# A helical minibinder against a Thermocladium Roadblock/LAMTOR2 protein

The target, a Roadblock/LAMTOR2 domain-containing protein from Thermocladium: MAVSAKLDAVLDGLLRDLGGDGIGAILVRRDGLPVAQRFPPNIDTKTVAALSMLAAGALRRLGTDSKLGDLEYALIHYTGYMAYLDYVTPDIALVTVVNRNANLGLLLLLADQYINQIKQAMSIQ

The starting binder, 66 residues long: DPLKEELLDAAGRGIQANMAAEDLEDEQKRNGPDPEIEAQIEALKAELYSYIAQVQEVLARMAAQQ

Modelled complex:
């Protein structure tokens, strides 16, 4: 199975395990290039990739310039949704979008478990 | 859509400017500080901030289209 098909299957599993609260997920390179995604067709995933990686870069800039250290993850609350950004590697991020009232503990646990599956699919240790 | 293309271009340029600044910062960690590299980092950070402003402007125009 091609790496892209494995990554699609991992994202499908993540969203399935989030139940009705999983809106979408995207695996994106630090430079903003999408690697894999699962979003409803009305979501412009190129825009999500570009804006999330620009925002992540600004957060890394904040850490560097204010001497706070490296960015590890970000949880962002919007009025209707949450977005959780976590790194698979320093150059690859997983962004998961869920309903605002989703179980945060479950989101964090599943994201960690599925990051390990992403690493396996990409042959990263 | 010309506005979406403008948005993606500005966001991409901002990402690239910040990555370039980060690469130079990593170079200084390895080799020690260099005033010419510091000047380049500051210019790239200014580019990043300019592109963030462009993204905000394009987003405002997209919202005005309803």
């Amino acid at each position: 199975m091609a790496v892209s098909a494995k990554l699609d299957a991992v994202l499908d599993g993540l969203l399935r395990d989030l139940g009705g609260d999983g809106i979408g997920a995207i695996l994106v390179r630090r430079d903003g290039l999408p690697v894999a995604q699962r979003f409803p067709p009305n979501i412009d995933t190129k825009t999500v990739a570009a804006l999330s990686m620009l925002a992540a870069g600004a957060l890394r800039r904040l850490g560097t310039d204010s001497k706070l250290g490296d960015l590890e993850y970000a949880l962002i609350h919007y009025t209707g949704y949450m977005a959780y950004l976590d790194y698979v590697t320093p150059d690859i991020a997983l962004v998961t979008v869920v309903n605002r009232n989703a179980n945060l503990g479950l989101l964090l646990l599943l994201a960690d478990q599925y990051i390990n599956q992403i690493k396996q699919a990409m042959s990263i240790q | 859509d010309p506005l979406k293309e403008e948005l993606l271009d500005a966001a991409g340029r901002g990402i690239q400017a910040n990555m370039a600044a980060e690469d130079l910062e990593d170079e200084q960690k390895r080799n020690g500080p260099d005033p010419e590299i510091e000047a380049q980092i500051e210019a790239l950070k200014a580019e990043l901030y300019s592109y963030i402003a462009q993204v905000q402007e394009v987003l405002a125009r997209m919202a005005a289209q309803q």

The target site is mostly helical, with a nonpolar patch formed by Ala50, Met53, Leu54, Gly57 and Ala58. Lys46, Thr47 and the loop residue Asp44 lie at one end, and Arg60, Arg61, Thor64 and Asp65 at the other. A loop carrying Arg30, Asp31 and Gly32 runs alongside. The binder meets this surface with two helices.

All structures and binding outcomes here are computed predictions, not experimental measurements. Each candidate is built on the best design so far, called the parent, and compared with it. Substitutions always refer to the binder.

## The nonpolar patch and neighboring loops

Ile15Val+Leu48Ala is strongly disfavored by the calculation. Ile15, in helix 1, rests against target Asp31, Ala50, Met53 and Leu54, and the shorter valine no longer reaches Ala50. In helix 2, alanine gives up Leu48's faint contact with target Leu54 and Arg61. Both substitutions remove nonpolar surface, a plausible cost that cannot be assigned to either alone.

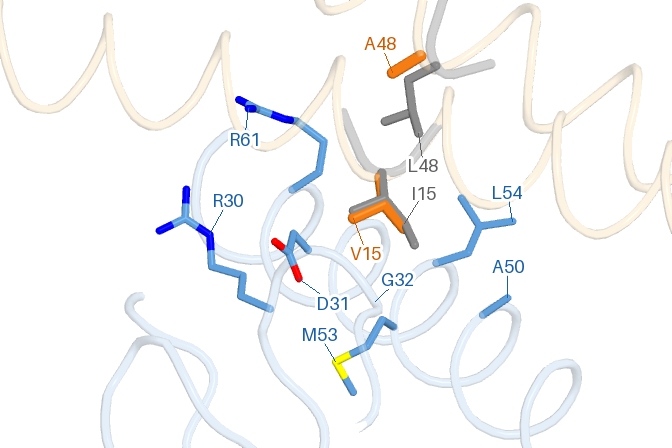
Ile15Val+Leu48Ala near target Asp31, Ala50, Met53, Leu54 and Arg61, with old side chains gray, new ones orange and target residues blue. Only one of the repeated predictions is pictured each time, with dashes for its possible hydrogen bonds; some don't hold up in repeat predictions, and the text doesn't count them.

Gly12His+Arg61Lys is more likely to bind, by the model, and becomes the parent. Gly12 in helix 1 has no stable contact, while histidine just brushes target Asp31. Binder position 61, in helix 2, stays clear of the target with either side chain. Replacing glycine may steady the helix, but the contacts explain little.

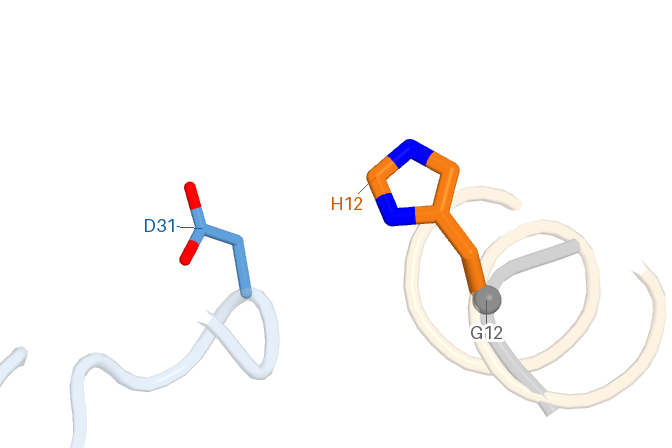
Gly12His beside target Asp31.

Asp1Ser+Lys4Arg is expected to enhance affinity and is also carried forward. Position 1, at the free N-terminus, engages nothing before or after. Arg4 in helix 1 keeps the lysine's salt bridge to target Asp44, while binder Leu8 loses contact with target Lys46. Arginine's guanidinium group may pair better with the carboxylate, though the serine could also contribute.

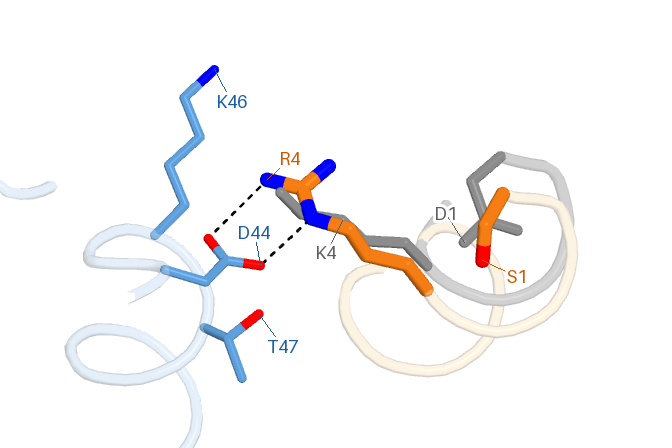
Asp1Ser+Lys4Arg with target Asp44, Lys46 and Thr47.

Arg4Gln+Ile15Gln is much less likely to bind, by the model. Gln4 trades the salt bridge for hydrogen bonds to target Asp44 and Thr47. Gln15 keeps the contact with target Asp31 and hydrogen-bonds to the Arg30 backbone, but leaves Ala50, Met53 and Leu54. The new polar contacts apparently cannot replace a charge pair and a buried hydrocarbon.

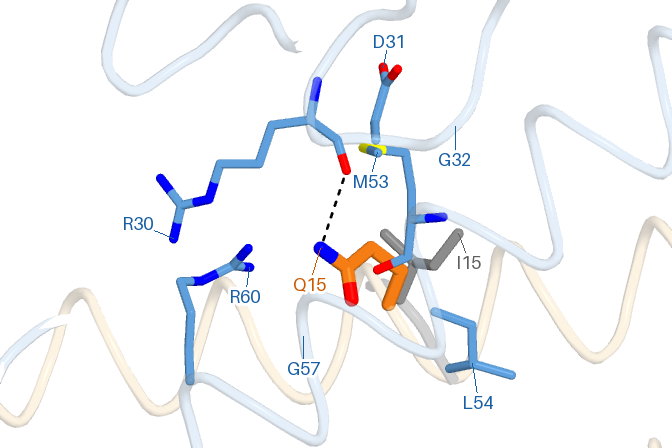
Ile15Gln among target Arg30, Asp31, Met53 and Leu54.

Leu59Met leaves predicted affinity essentially unchanged and is not retained. Neither side chain at this helix 2 position holds a contact with the target, consistent with an exchange of similar nonpolar residues outside the interface.

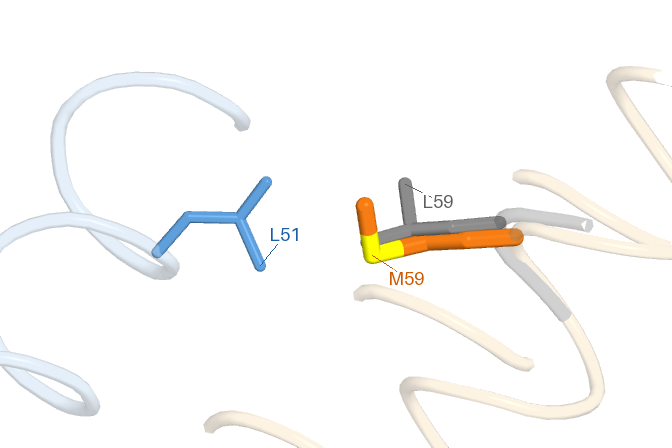
Leu59Met with target Leu51.

The calculation heavily disfavors Leu8Phe+Ile15Leu. In helix 1, Leu8 now lies against target Thr47, and phenylalanine adds Lys46. Leu15, however, misses target Ala50, and binder Ala11 and His12 lose the contacts they make with that residue in the parent. Either the bulky ring or leucine's different branching may disturb how the helix is seated.

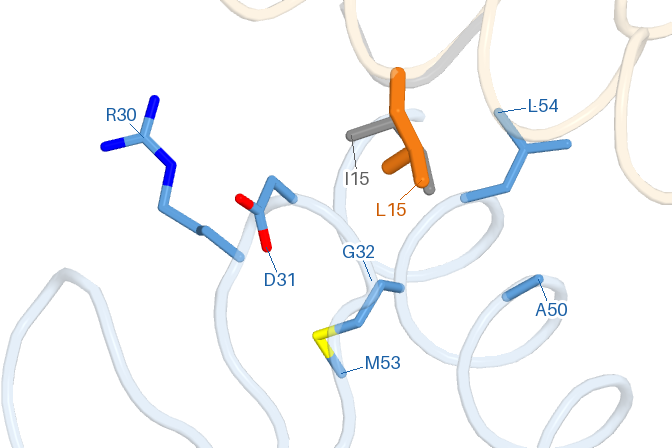
Ile15Leu facing target Asp31, Ala50, Met53 and Leu54.

With Arg4Tyr+Met19Phe, affinity is expected to fall sharply. Tyr4 lies against target Asp44 and hydrogen-bonds to it, but cannot form a salt bridge. Farther along helix 1, Met19 touches target Arg30 and Asp31, whereas phenylalanine keeps only Arg30. The lost charge and the rigid ring's poorer fit to the loop are both possible causes.

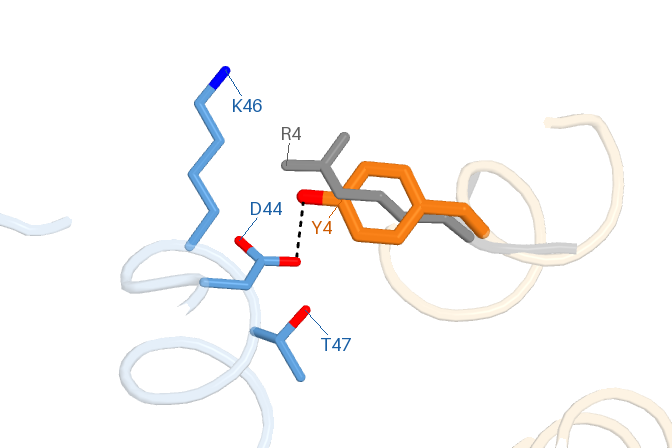
Arg4Tyr near target Asp44, Lys46 and Thr47.

## The arginine cluster and the adjoining patch

Ile15Val+Glu22Tyr is far less likely to bind, by the model. Valine again falls short of target Ala50. Glu22, in helix 1, forms salt bridges with target Arg30 and Arg60. Tyrosine instead lies along Arg60, Arg61 and Thr64, hydrogen-bonding to Thr64 and to the backbone of both those arginines. Extensive new contact thus need not compensate for lost charge pairing and a looser central fit.

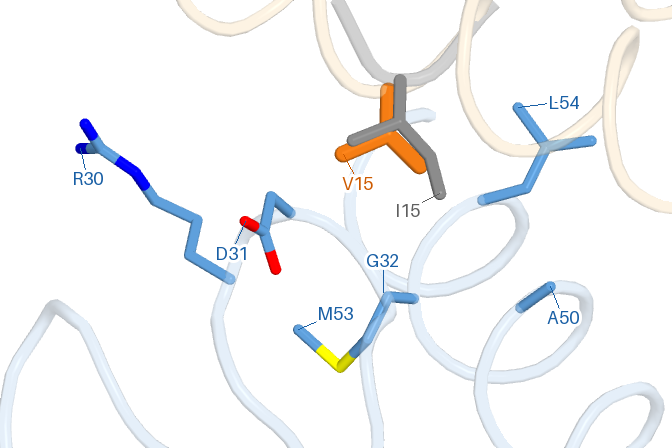
Ile15Val with target Asp31, Ala50, Met53 and Leu54.

Glu22Gln+Lys45Trp is strongly disfavored by the calculation, which finds no reliable placement for the binder. In the parent, Lys45 of helix 2 lies against the like-charged target Arg61 and forms a salt bridge with Asp65. This candidate removes both that charge and the one that pairs with target Arg30 and Arg60. Weakened electrostatic anchoring is a reasonable inference, but the new contacts are unknown.

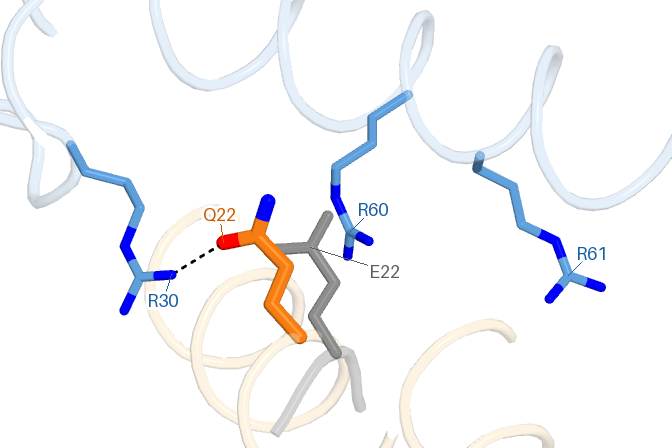
Glu22Gln near target Arg30, Arg60 and Arg61.

Asn18Glu+Glu22Asp is expected to reduce affinity greatly. Asn18, in helix 1, hydrogen-bonds to target Arg61 and the Gly57 backbone. Glu18 still touches both, but exchanges those bonds for salt bridges to Arg30 and Arg60. Asp22 pairs with the same arginines and with Arg61, which binder Lys45 no longer rests against. Added salt bridges do not explain the result, although neighboring carboxylates may compete for the same partners.

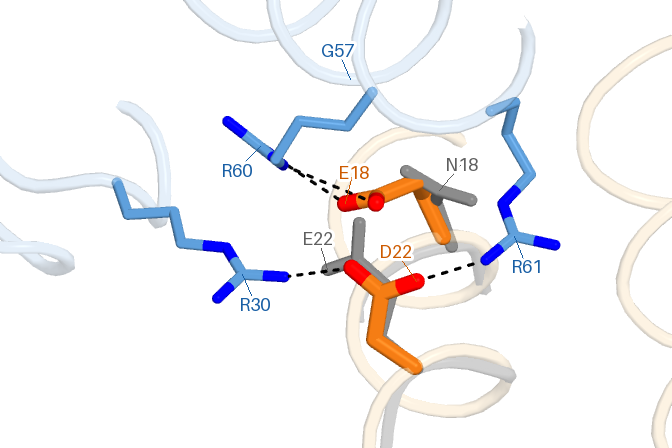
Asn18Glu+Glu22Asp among target Arg30, Gly57, Arg60 and Arg61.

For Ile15Ser+Ala21Leu, the model makes binding much less likely. Ser15 touches target Asp31 and hydrogen-bonds to the Leu54 backbone, but is too small to cover the nonpolar patch. Ala21, in helix 1, only grazes target Arg61. Leucine makes fuller contact there, while binder Lys45 loses its own. The uncovered patch is a likely cost, and crowding at the arginine may add to it.

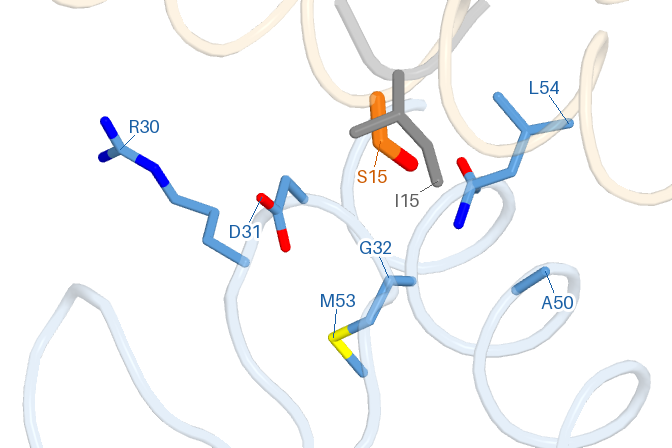
Ile15Ser beside target Asp31, Ala50, Met53 and Leu54.

Asn18Glu+Ala60Glu is neither favored nor disfavored by the calculation, so the parent stands. This time Glu18 lies against target Gly57 and Arg61 and forms a salt bridge with the latter, replacing the asparagine's hydrogen bonds. Binder position 60, in helix 2, remains out of contact. Glutamate at 18 can evidently be tolerated, which casts suspicion on Glu22Asp, or its combination with Glu18, in the earlier pair.

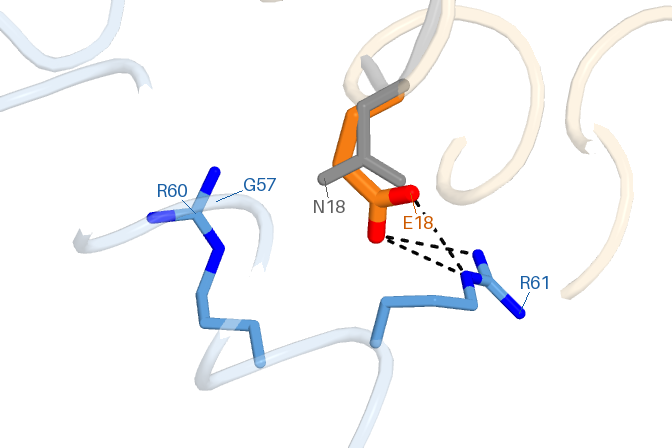
Asn18Glu with target Gly57, Arg60 and Arg61.

A large drop in affinity is expected from Ala21Val+Glu25Leu. Val21 sits more closely against target Arg61 than alanine does. Glu25, in helix 1, forms a salt bridge with that arginine despite lying near the like-charged Asp65, whereas leucine makes only a glancing contact. Binder Glu22 picks up a bridge to Arg61 and Lys45 moves off it, but this rearranged network appears to be a poor replacement.

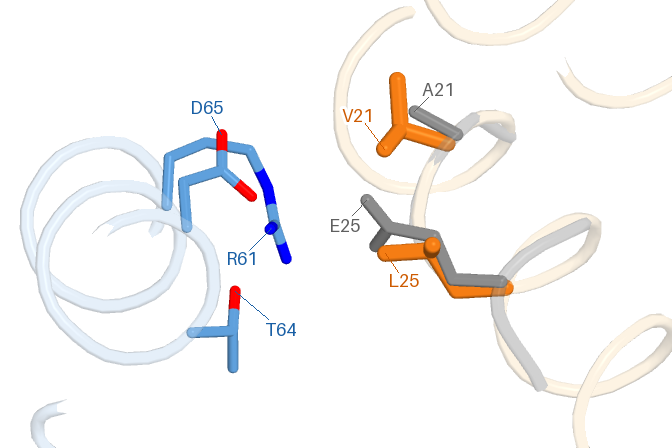
Ala21Val+Glu25Leu near target Arg61, Thr64 and Asp65.

## The two helices around target Leu54

Ile15Pro+Ile52Leu is heavily disfavored by the calculation, and the binder's position becomes too uncertain to assign contacts. In the parent, Ile15 and the helix 2 residue Ile52 both lie against target Leu54. Proline lacks the backbone NH that a helix needs and could distort the center of the binding face, though the effect of Leu52 is not separated.

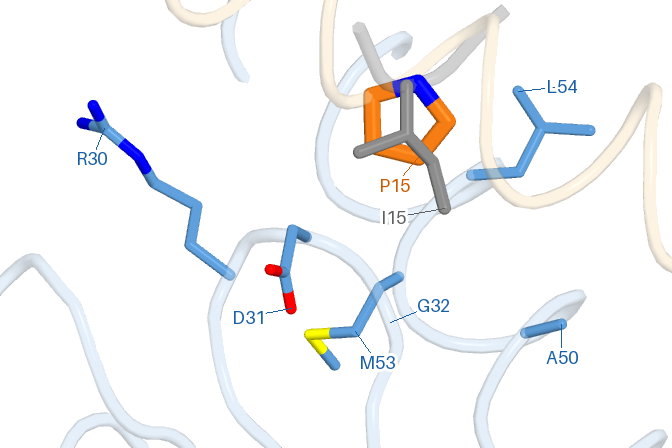
Ile15Pro with target Asp31, Ala50, Met53 and Leu54.

Leu48Phe is more likely to bind, by the model, and becomes the new parent. Where leucine only skims target Leu54 and Arg61, the phenyl ring settles against both and extends over Gly57 and Ala58. These small residues leave room for a broad, flat side chain. As the sole substitution, Phe48 earns the credit, probably by filling that hollow.

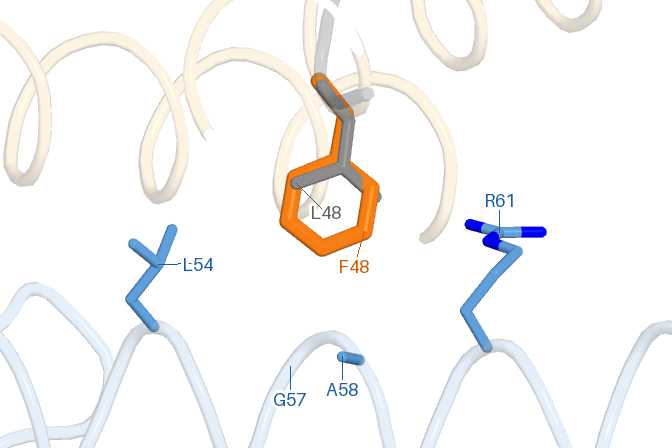
Leu48Phe facing target Leu54, Gly57, Ala58 and Arg61.

## The rim and the ends of the interface

Met19Ile makes no appreciable difference to expected affinity, and methionine stays. Isoleucine preserves the contacts with target Arg30 and Asp31, suggesting that this loop accepts more than one aliphatic shape.

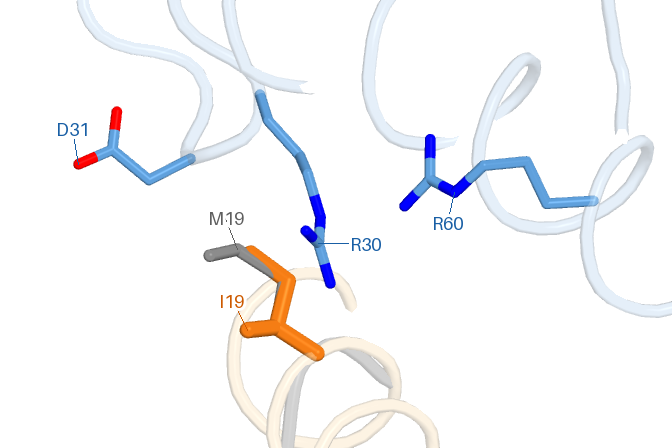
Met19Ile beside target Arg30, Asp31 and Arg60.

Arg4Lys+Phe48Leu, which restores two starting residues, is expected to reduce affinity. Lys4 still forms the salt bridge with target Asp44, but Leu48 withdraws from Gly57 and Ala58 and only lightly meets Leu54 and Arg61. The result agrees with the isolated gain from Phe48 and leaves open whether arginine outperforms lysine at position 4.

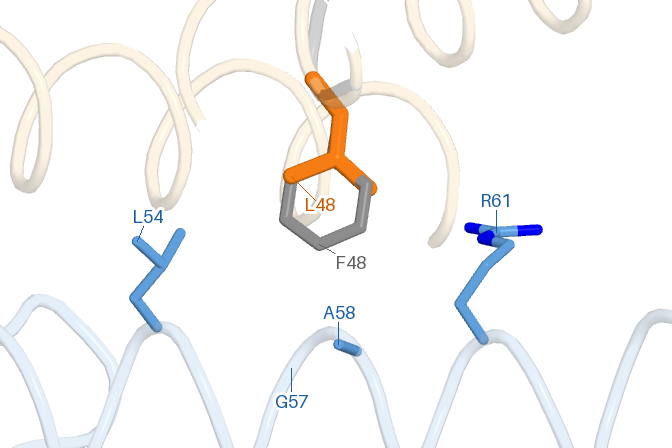
Phe48Leu with target Leu54, Gly57, Ala58 and Arg61.

Glu25Val makes binding far less likely, by the model. Valine has no lasting contact with the target, so both the salt bridge to Arg61 and the unfavorable proximity to Asp65 disappear. This single substitution suggests that the attraction outweighs the repulsion, in keeping with the Glu25Leu candidate. Valine's low helix propensity may add to the cost.

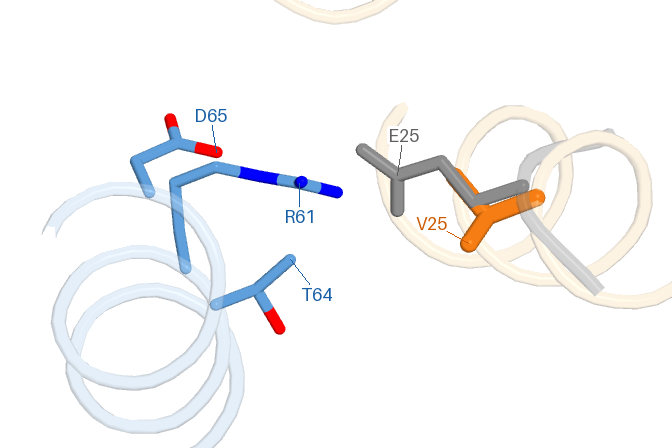
Glu25Val near target Arg61, Thr64 and Asp65.

The calculation strongly disfavors Leu8Tyr+Ala21Gly. Tyrosine keeps the leucine's contact with target Thr47, reaches Lys46 and hydrogen-bonds to Asp44 and Thr47, but binder His12 loses Ala50, as it does in the Leu8Phe candidate. Gly21, like alanine, scarcely meets target Arg61. The ring may shift helix 1 or the glycine may loosen it, and the pair does not distinguish these explanations.

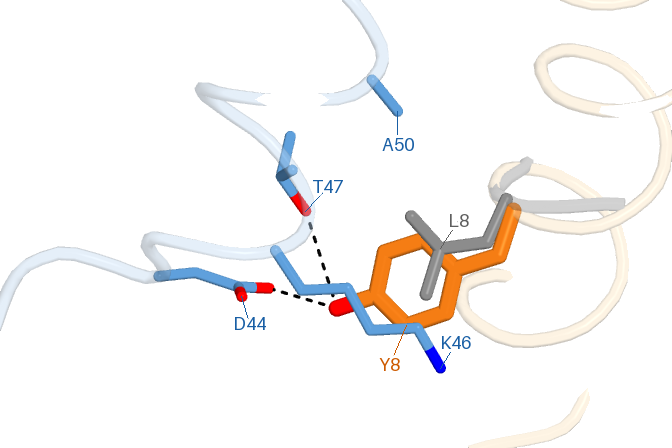
Leu8Tyr with target Asp44, Lys46, Thr47 and Ala50.

## What the target asks of a binder

The best design carries Asp1Ser+Lys4Arg+Gly12His+Leu48Phe+Arg61Lys. It has a confidently modelled interface and is much more likely to bind than the starting design, by the model.

Its sequence: SPLREELLDAAHRGIQANMAAEDLEDEQKRNGPDPEIEAQIEALKAEFYSYIAQVQEVLAKMAAQQ

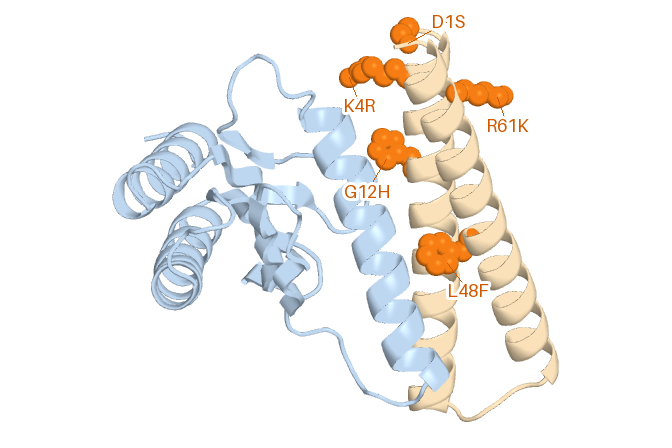
The final complex, with the target pale blue, the binder pale orange and side chains that differ from the start as orange spheres.

The predictions favor a closely fitted nonpolar center. Binder Ile15 spans target Asp31, Ala50, Met53 and Leu54, and every candidate replacing it is strongly disfavored, though always alongside a second substitution. Phe48 covers target Leu54, Gly57, Ala58 and Arg61 and is the one gain traced to a single residue. Binder Ala11 and His12 lie over Ala50, while Ile52 and Val55 flank Leu54.

Around that center, the predictions favor complementary charge: a basic residue at binder position 4 for target Asp44, Glu22 for Arg30 and Arg60, and Glu25 for Arg61. Lys45, paired with target Asp65, is also retained, although the evidence for Glu25 is the most direct. There appears to be some freedom at position 18 (asparagine or glutamate), at position 19 (methionine or isoleucine) and at the noncontacting positions 59 and 60.

The calculations argue against shrinking, reshaping or adding polarity at position 15, and against neutralizing the salt bridges. More tentatively, they discourage aromatic rings at 8 and 19, shortening Glu22, replacing Ala21, and putting proline or glycine into helix 1. Additional hydrogen bonds are not expected to rescue a design that gives up the central fit or its surrounding charge pairs.